The target is DecR, a bacterial DNA-binding transcriptional activator.

Target sequence: MAKHDAASEPLDKFDRAILDLVQRDNTTPLRLMAEQVNLSTAAVQRRIKRMEERGVITGNVAIVDPTAVGRPITIIVEVMAERTSIEALEAMKAHFAVPEVQQCYYVTGEVDFVLVLTVASMQEYQALARRLFAENANVTWFKTIVALDRVKVGLDVPSMPGH

Starting nanobody, numbered sequentially along the chain: EVQLVESGGGVVQPGGSLRLSCAASGFTHPIYIMYWYRQAAGIERELIASIDDGGSIKYVDSVKGRFTISRDNSENTMYLQMNSLRAEDTGLYYCTALVLLYETAGLSEFRLYWGQGTLVTVSS

The predicted pose of the binder on its target:
């Protein structure tokens, strides 16, 4: 249900329904989306474009099976930093922004960073861990956890109202 | 209890030589890789050389051919022979050790330990 307040509007039920569809299959034709959410094709297109411009939709990419491209090993790494100034942490964030790092989180709790990596072999991981962690002057500790199975891996976000 | 103690720093003229030592004591876990870092005033610490437990060695370009790292695993001691020293080599030299605390199938845990540093001054 759209509100008549035009400025800086929150997502309405139509926006959320569209988001559910595009997160499942971004190749769903506009006509089919329009039928499912009870809007015109033009209205759906305008809403998608607006959500892209506002940064609600941040990207459109293919999802690839790491095993199919020769990277069957998923590794979780916990990292502790010595210095936690803004400058030191920004340097670490930039240093961790490499292709093998699929996700990198600055976290609360006992550790400072949690990373998710995909690699072709443990040999490749050891070389990478040496560069990212062992040869990083701000790293005091790190722990390698090899995933035995990718039970559920995804980036889709439920678009339910929060409370 | 766990200690890395650097020694051998001092004052030398340009073109001179120094030999740094790093003695590791109190470690109950294997030391996997040892490193030399240096820090000049107002600059971040710089990795300059490393040696692993299998003898694999790496250097940064600025010291290659002038510095030689070596390791005596039986005494847990690392050395840095520094030749053809230049004014820009002046700084505080740190030893570090990457220690394997735990390893089993699919899980490993490492800790980095730092020494207090030994001062090298290259001046005429």
């Amino acid at each position: 249900m759209a509100k008549h307040d035009a400025a800086s509007e929150p997502l309405d039920k139509f926006d959320r329904a569209i988001l559910d569809l595009v997160q499942r299959d971004n190749t769903t034709p506009l006509r089919l989306m329009a039928e499912q959410v009870n809007l015109s094709t033009a209205a759906v297109q305008r809403r998608i474009k607006r959500m892209e411009e506002r940064g609600v939709i941040t990207g459109n990419v293919a999802i690839v099976d790491p095993t199919a491209v020769g990277r069957p090993i998923t590794i979780i790494v916990e990292v502790m930093a010595e210095r936690t100034s803004i400058e030191a942490l920004e340097a670490m964030k930039a240093h961790f922004a490499v292709p093998e790092v699929q996700q990198c989180y600055y976290v609360t709790g006992e550790v400072d960073f949690v990373l998710v990596l995909t690699v072709a072999s443990m040999q490749e991981y050891q070389a990478l861990a040496r560069r990212l962690f062992a040869e990083n002057a701000n790293v005091t500790w790190f722990k390698t956890i090899v995933a035995l199975d990718r039970v559920k891996v995804g980036l889709d976000v439920p678009s339910m109202p929060g409370h | 209890e766990v200690q890395l103690v650097e020694s051998g720093g001092g004052v030398v003229q340009p073109g001179g030589s120094l030999r740094l030592s790093c003695a590791a004591s109190g470690f109950t876990h294997p030391i996997y890789i040892m490193y030399w870092y240096r820090q000049a005033a107002g600059i971040e610490r710089e990795l300059i050389a490393s040696i692993d437990d299998g003898g694999s060695i790496k250097y940064v370009d600025s010291v290659k051919g002038r510095f030689t790292i070596s390791r005596d695993n039986s005494e847990n001691t690392m050395y840095l022979q520094m030749n053809s020293l230049r004014a820009e080599d002046t700084g505080l030299y740190y030893c570090t050790a990457l220690v394997l605390l735990y390893e089993t199938a699919g899980l490993s845990e490492f800790r980095l330990y730092w020494g207090q540093g030994t001062l090298v001054t290259v001046s005429s």

All structures and binding effects here are model predictions, so experiments might tell a different story.

## Candidate 1: I33W and S108D

Combining I33W in CDR1 with S108D in CDR3 was strongly disfavored by the calculation, so the starting nanobody remained the reference, the best design so far. Originally, I33 rested against DecR's R130, while S108 paired backbones with DecR's T144 and also hydrogen-bonded to it through a side chain. The candidate could not be placed reliably on the target. Extra bulk at 33 or negative charge at 108 could have been responsible.

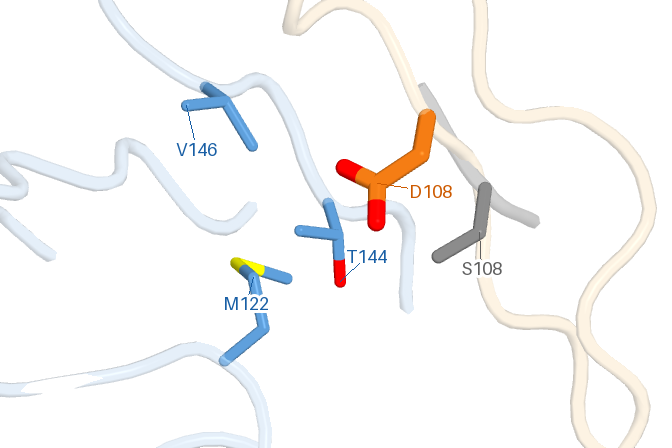
S108D near target residues M122, T144 and V146, with the old side chain in gray, the new one in orange and the target in blue. Dashes in these pictures mark polar contacts in a single prediction; the description keeps to bonds found in a majority of the models.

## Candidate 2: R111Q

The CDR3 change R111Q came out ahead in the prediction and entered the reference. Like arginine, glutamine lay against the target's W141, but it also hydrogen-bonded to the backbone of neighboring T140. That bond plausibly outweighed a lost contact between the binder's Y35 and DecR's A134.

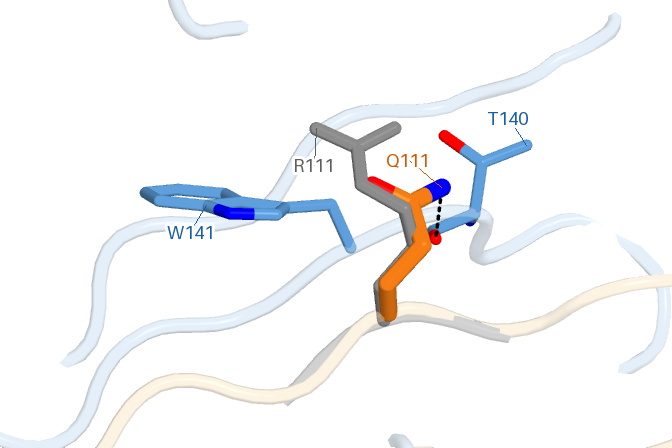
R111Q beside target residues T140 and W141.

## Candidate 3: G106S

For G106S in CDR3, the predicted effect was negative, and glycine stayed. Serine preserved the backbone hydrogen bond to DecR's V146 but added nothing, while the binder's L107 lost its packing against the target's I145. A small polar side chain may have shifted the loop without offering anything in return.

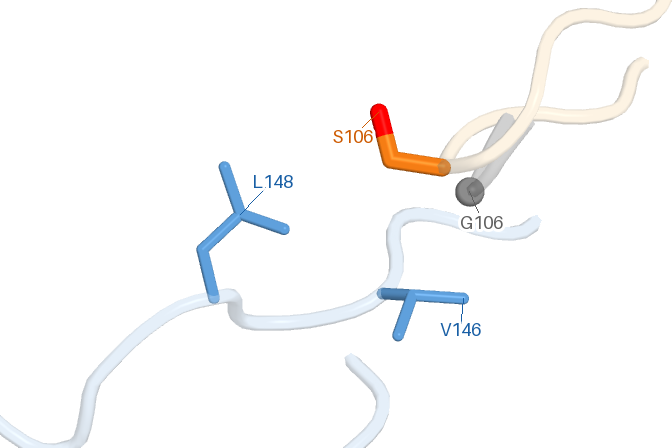
G106S with target residues V146 and L148.

## Candidate 4: S50I, S108R and Q111S

Together, S50I in CDR2 and S108R and Q111S in CDR3 were predicted to destabilize the complex greatly, and none was kept. The replaced residues had hydrogen-bonded to DecR's R130, T144 and T140, respectively. No dependable binding arrangement emerged, and this candidate alone could not show which change mattered.

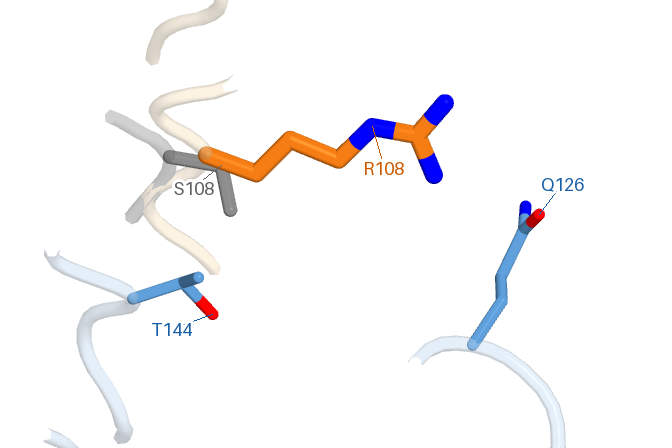
S108R near target residues Q126 and T144.

## Candidate 5: S50I

On its own, S50I came out far behind in the prediction and was dropped. The model again failed to settle on a placement, so this change was enough to produce a setback like the previous one. Isoleucine lacks the hydroxyl that let serine bond to DecR's R130, and its branched, nonpolar side chain probably suited this polar spot poorly.

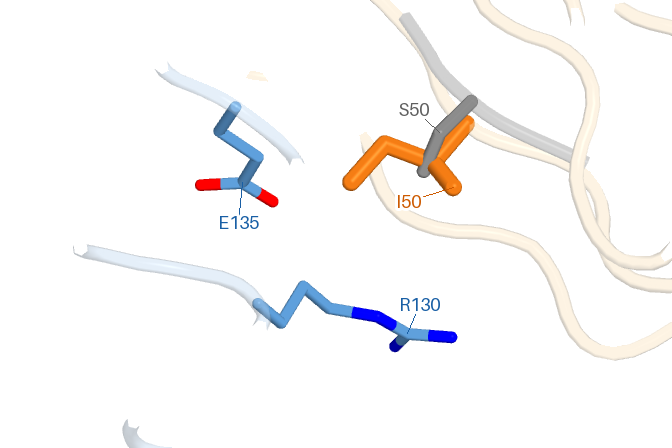
S50I with target residues R130 and E135.

## Candidate 6: Y102R and L107S

The calculation favored the CDR3 pair Y102R and L107S, and both joined R111Q in the reference. Position 102 had no lasting contact with the target as either tyrosine or arginine. At 107, leucine's packing against DecR's K143 and I145 gave way to a hydrogen bond from serine to the backbone of T144.

Meanwhile, the binder's S108 lost its side-chain bond with the target's T144, and its E109 stopped touching the target's K143. These mixed contacts do not readily explain the gain, and neither change can be credited alone.

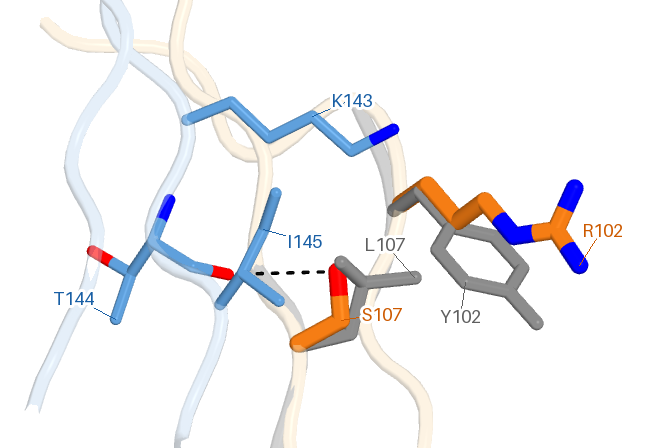
L107S and Y102R, shown with target residues K143, T144 and I145.

## Candidate 7: K58S and Q111P

K58S in CDR2 with Q111P in CDR3 had a large negative predicted effect, leaving the reference unchanged. K58 had leaned against DecR's R130 despite their shared positive charge, and Q111 had engaged the target's T140 and W141. The candidate had no trustworthy bound structure. Proline restricts the backbone and may have distorted the stretch of CDR3 that paired with DecR, although K58S could also have contributed.

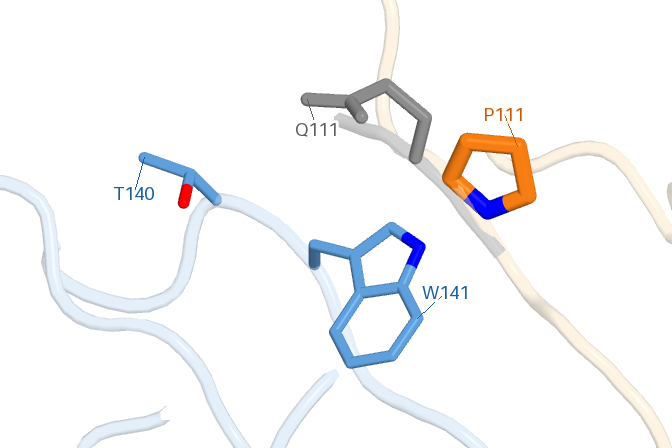
Q111P beside target residues T140 and W141.

## Candidate 8: Y35F, G106F and Q111R

Y35F in CDR1, with G106F and the reversion Q111R in CDR3, was predicted to stabilize the complex, making this the new reference. F35 covered DecR's A134 and E135, as tyrosine had. F106 kept the backbone bond to the target's V146 and now reached its L148. The restored R111 still touched DecR's W141 but gave up the bond to T140, and the binder's S107 lost its bond to the target's T144.

New hydrophobic packing on L148 is an appealing explanation, especially since serine at 106 had made no such contact. The changes arrived together, however, so their shares remain unknown.

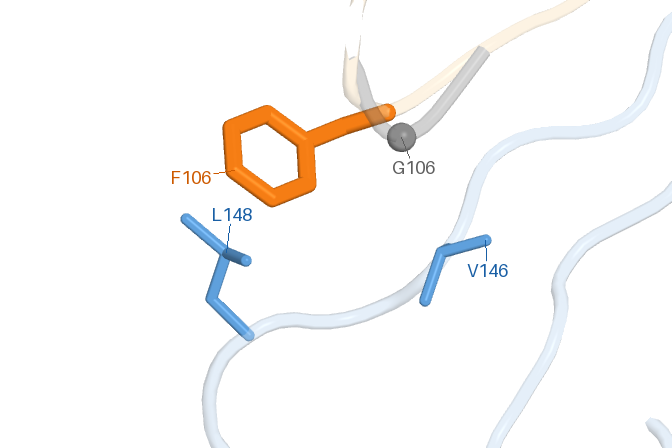
G106F with target residues V146 and L148.

## Candidate 9: F35E and L98I

The prediction put F35E with the CDR3 change L98I far behind, and neither was retained. Glutamate formed a salt bridge with DecR's R130 but abandoned the ring's packing on A134 and E135. Leucine at 98 had touched the target's A134 and F142, whereas isoleucine only grazed A134. The lost packing apparently outweighed both the salt bridge and gains elsewhere, where the binder's S107 bonded to DecR's T144 backbone and its L112 reached F142.

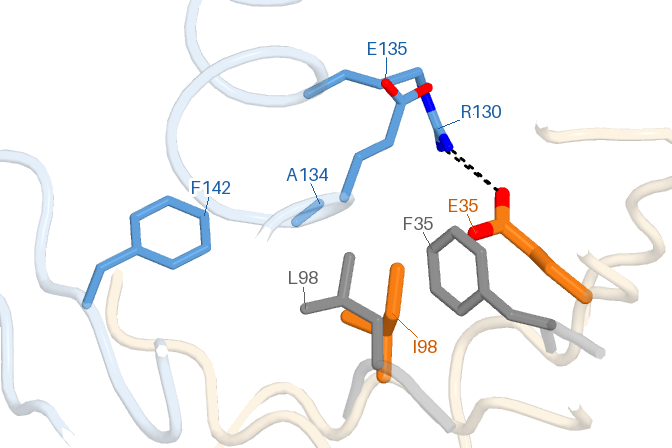
F35E and L98I among target residues R130, A134, E135 and F142.

## Candidate 10: S108N and E109I

In CDR3, S108N and E109I were heavily disfavored by the calculation, so the reference held. N108 kept the backbone pairing with DecR's T144 and added a side-chain hydrogen bond. E109 had both bonded to and rested against the target's W141, while isoleucine touched its K143 instead. Losing the hold on W141 seems the likelier cause, though it was not tested separately.

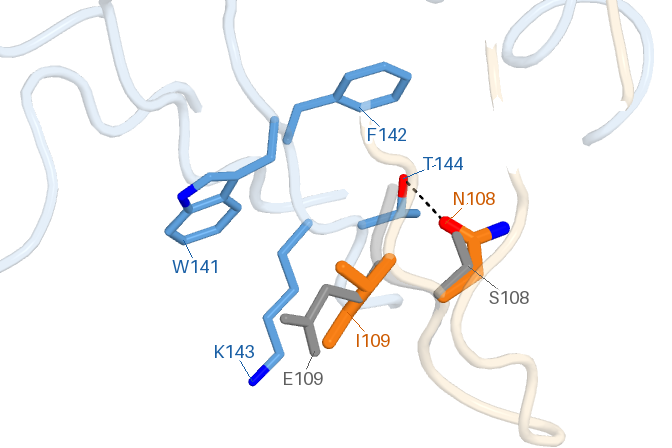
S108N and E109I alongside target residues W141 through T144.

## Candidate 11: F35V and L112Y

The predicted effect of F35V with the CDR3 change L112Y was strongly negative, and both were discarded. Valine made no steady contact where phenylalanine had covered DecR's A134 and E135. Y112 retained leucine's contacts with the target's T140, traded packing on V139 for A134, and bonded to the A134 backbone. The binder's S50 and S56 also gained contacts with DecR's E135 and R130, respectively. These additions may have been unable to make up for the missing ring at 35.

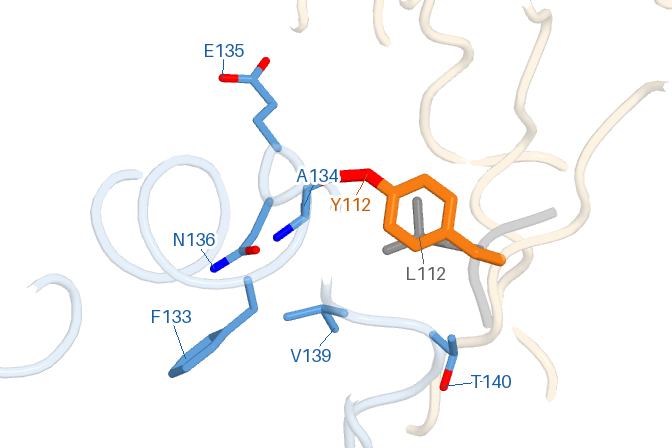
L112Y near target residues including A134, V139 and T140.

## Candidate 12: L101I and L112K

The CDR3 changes L101I and L112K came out about level in the prediction and were not carried forward. Either residue at 101 merely brushed DecR's W141. K112 kept the packing and backbone bond with the target's T140, exchanging contact with V139 for hydrogen bonds to the backbones of A134 and N136. Those polar contacts may have roughly offset the lost packing.

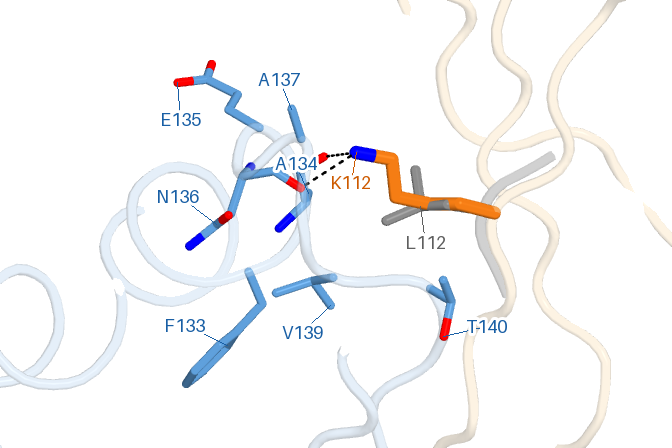
L112K near target residues including A134, N136, V139 and T140.

## Candidate 13: I33Y

I33Y was predicted to destabilize the complex, so isoleucine remained. Tyrosine still lay against DecR's R130, but the binder's L98 lost contact with the target's A134. The larger side chain may have nudged the neighboring surfaces apart.

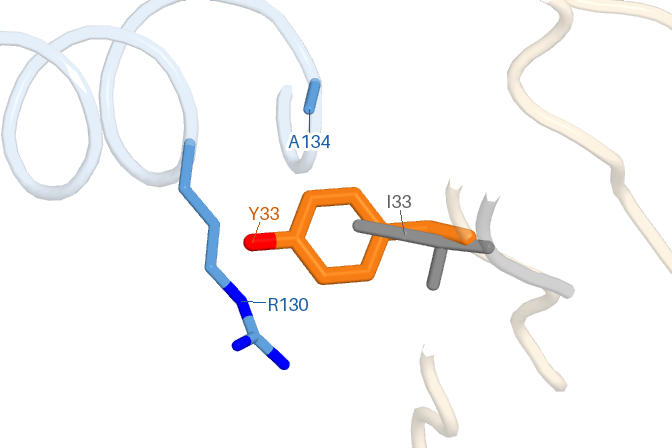
I33Y with target residues R130 and A134.

## Candidate 14: F106I

The predicted effect of F106I was roughly neutral, and the reference kept phenylalanine. Isoleucine preserved both the backbone bond to DecR's V146 and the packing on L148, suggesting that a sizable hydrophobic side chain served here with or without a ring.

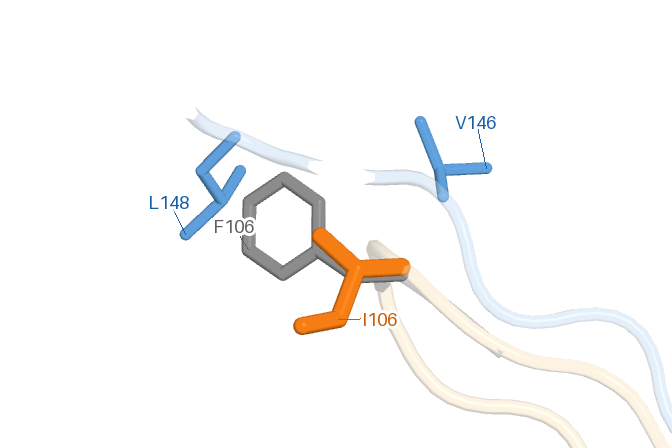
F106I beside target residues V146 and L148.

## Candidate 15: L98M and F110K

The calculation strongly disfavored L98M with F110K in CDR3, and the reference stood. Both original residues had pressed against DecR's F142, with L98 also touching A134 and F110 pairing with the F142 backbone. No reliable complex was predicted. Placing a charged lysine in this hydrophobic cluster was probably costly, though methionine may have played a part.

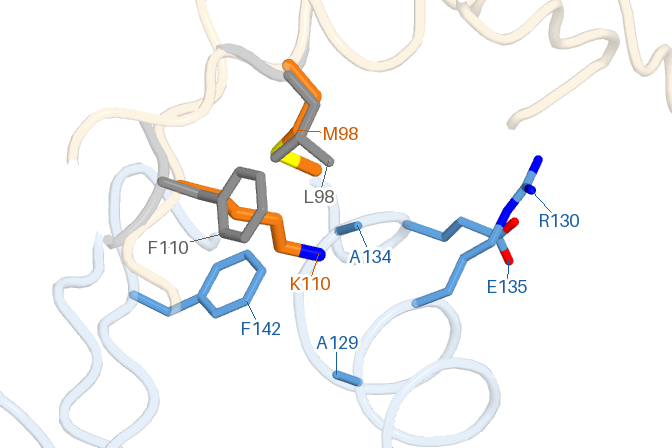
F110K and L98M laid onto the reference's pose, with target residues A129, R130, A134, E135 and F142.

## What DecR wants from a binder

Candidate 8 was the best overall and came out far ahead of the starting nanobody in the prediction, with a confidently modelled interface. It differed from the start by Y35F, Y102R, G106F and L107S.

Final sequence: EVQLVESGGGVVQPGGSLRLSCAASGFTHPIYIMFWYRQAAGIERELIASIDDGGSIKYVDSVKGRFTISRDNSENTMYLQMNSLRAEDTGLYYCTALVLLRETAFSSEFRLYWGQGTLVTVSS

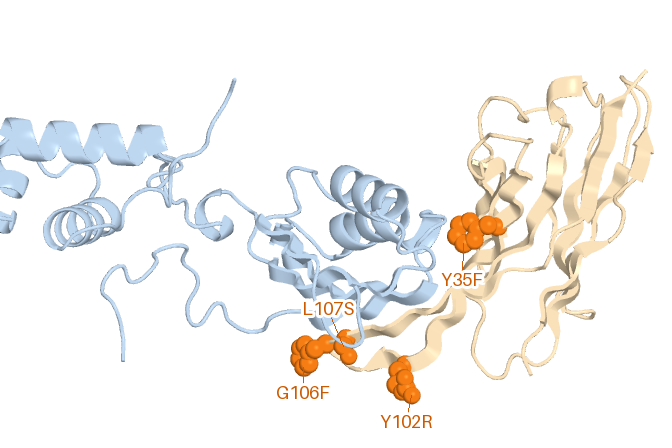
The final complex, with DecR in pale blue, the nanobody in pale orange and side chains that differ from the start as orange spheres.

The predictions favor a CDR3 that runs along DecR's strand, with binder positions 106, 108, 110 and 112 bonding backbone to backbone with the target's V146, T144, F142 and T140. Along this stretch, they favor phenylalanine or isoleucine at 106 to reach DecR's L148, serine at 108, glutamate at 109 to engage W141, and phenylalanine at 110 against F142. Position 112 tolerated leucine or lysine. At 111, glutamine beat arginine in the only isolated comparison, although the best design carried arginine.

Against DecR's helix, the predictions favor an aromatic ring at binder position 35 and leucine at 98 around the target's A134, with isoleucine at 33 and serine at 50 beside its R130. The nanobody's framework residues Y37, L47 and W114 complete the surface over DecR's E135 and A137.

The clearest things to avoid are isoleucine at 50, tyrosine at 33 and serine at 106, each disfavored alone. Combined changes also argue, less directly, against removing the ring at 35, adding charge at 108 or 110, replacing E109 with isoleucine, or putting proline at 111. An extra hydrogen bond or salt bridge often failed to rescue a candidate that gave up established packing.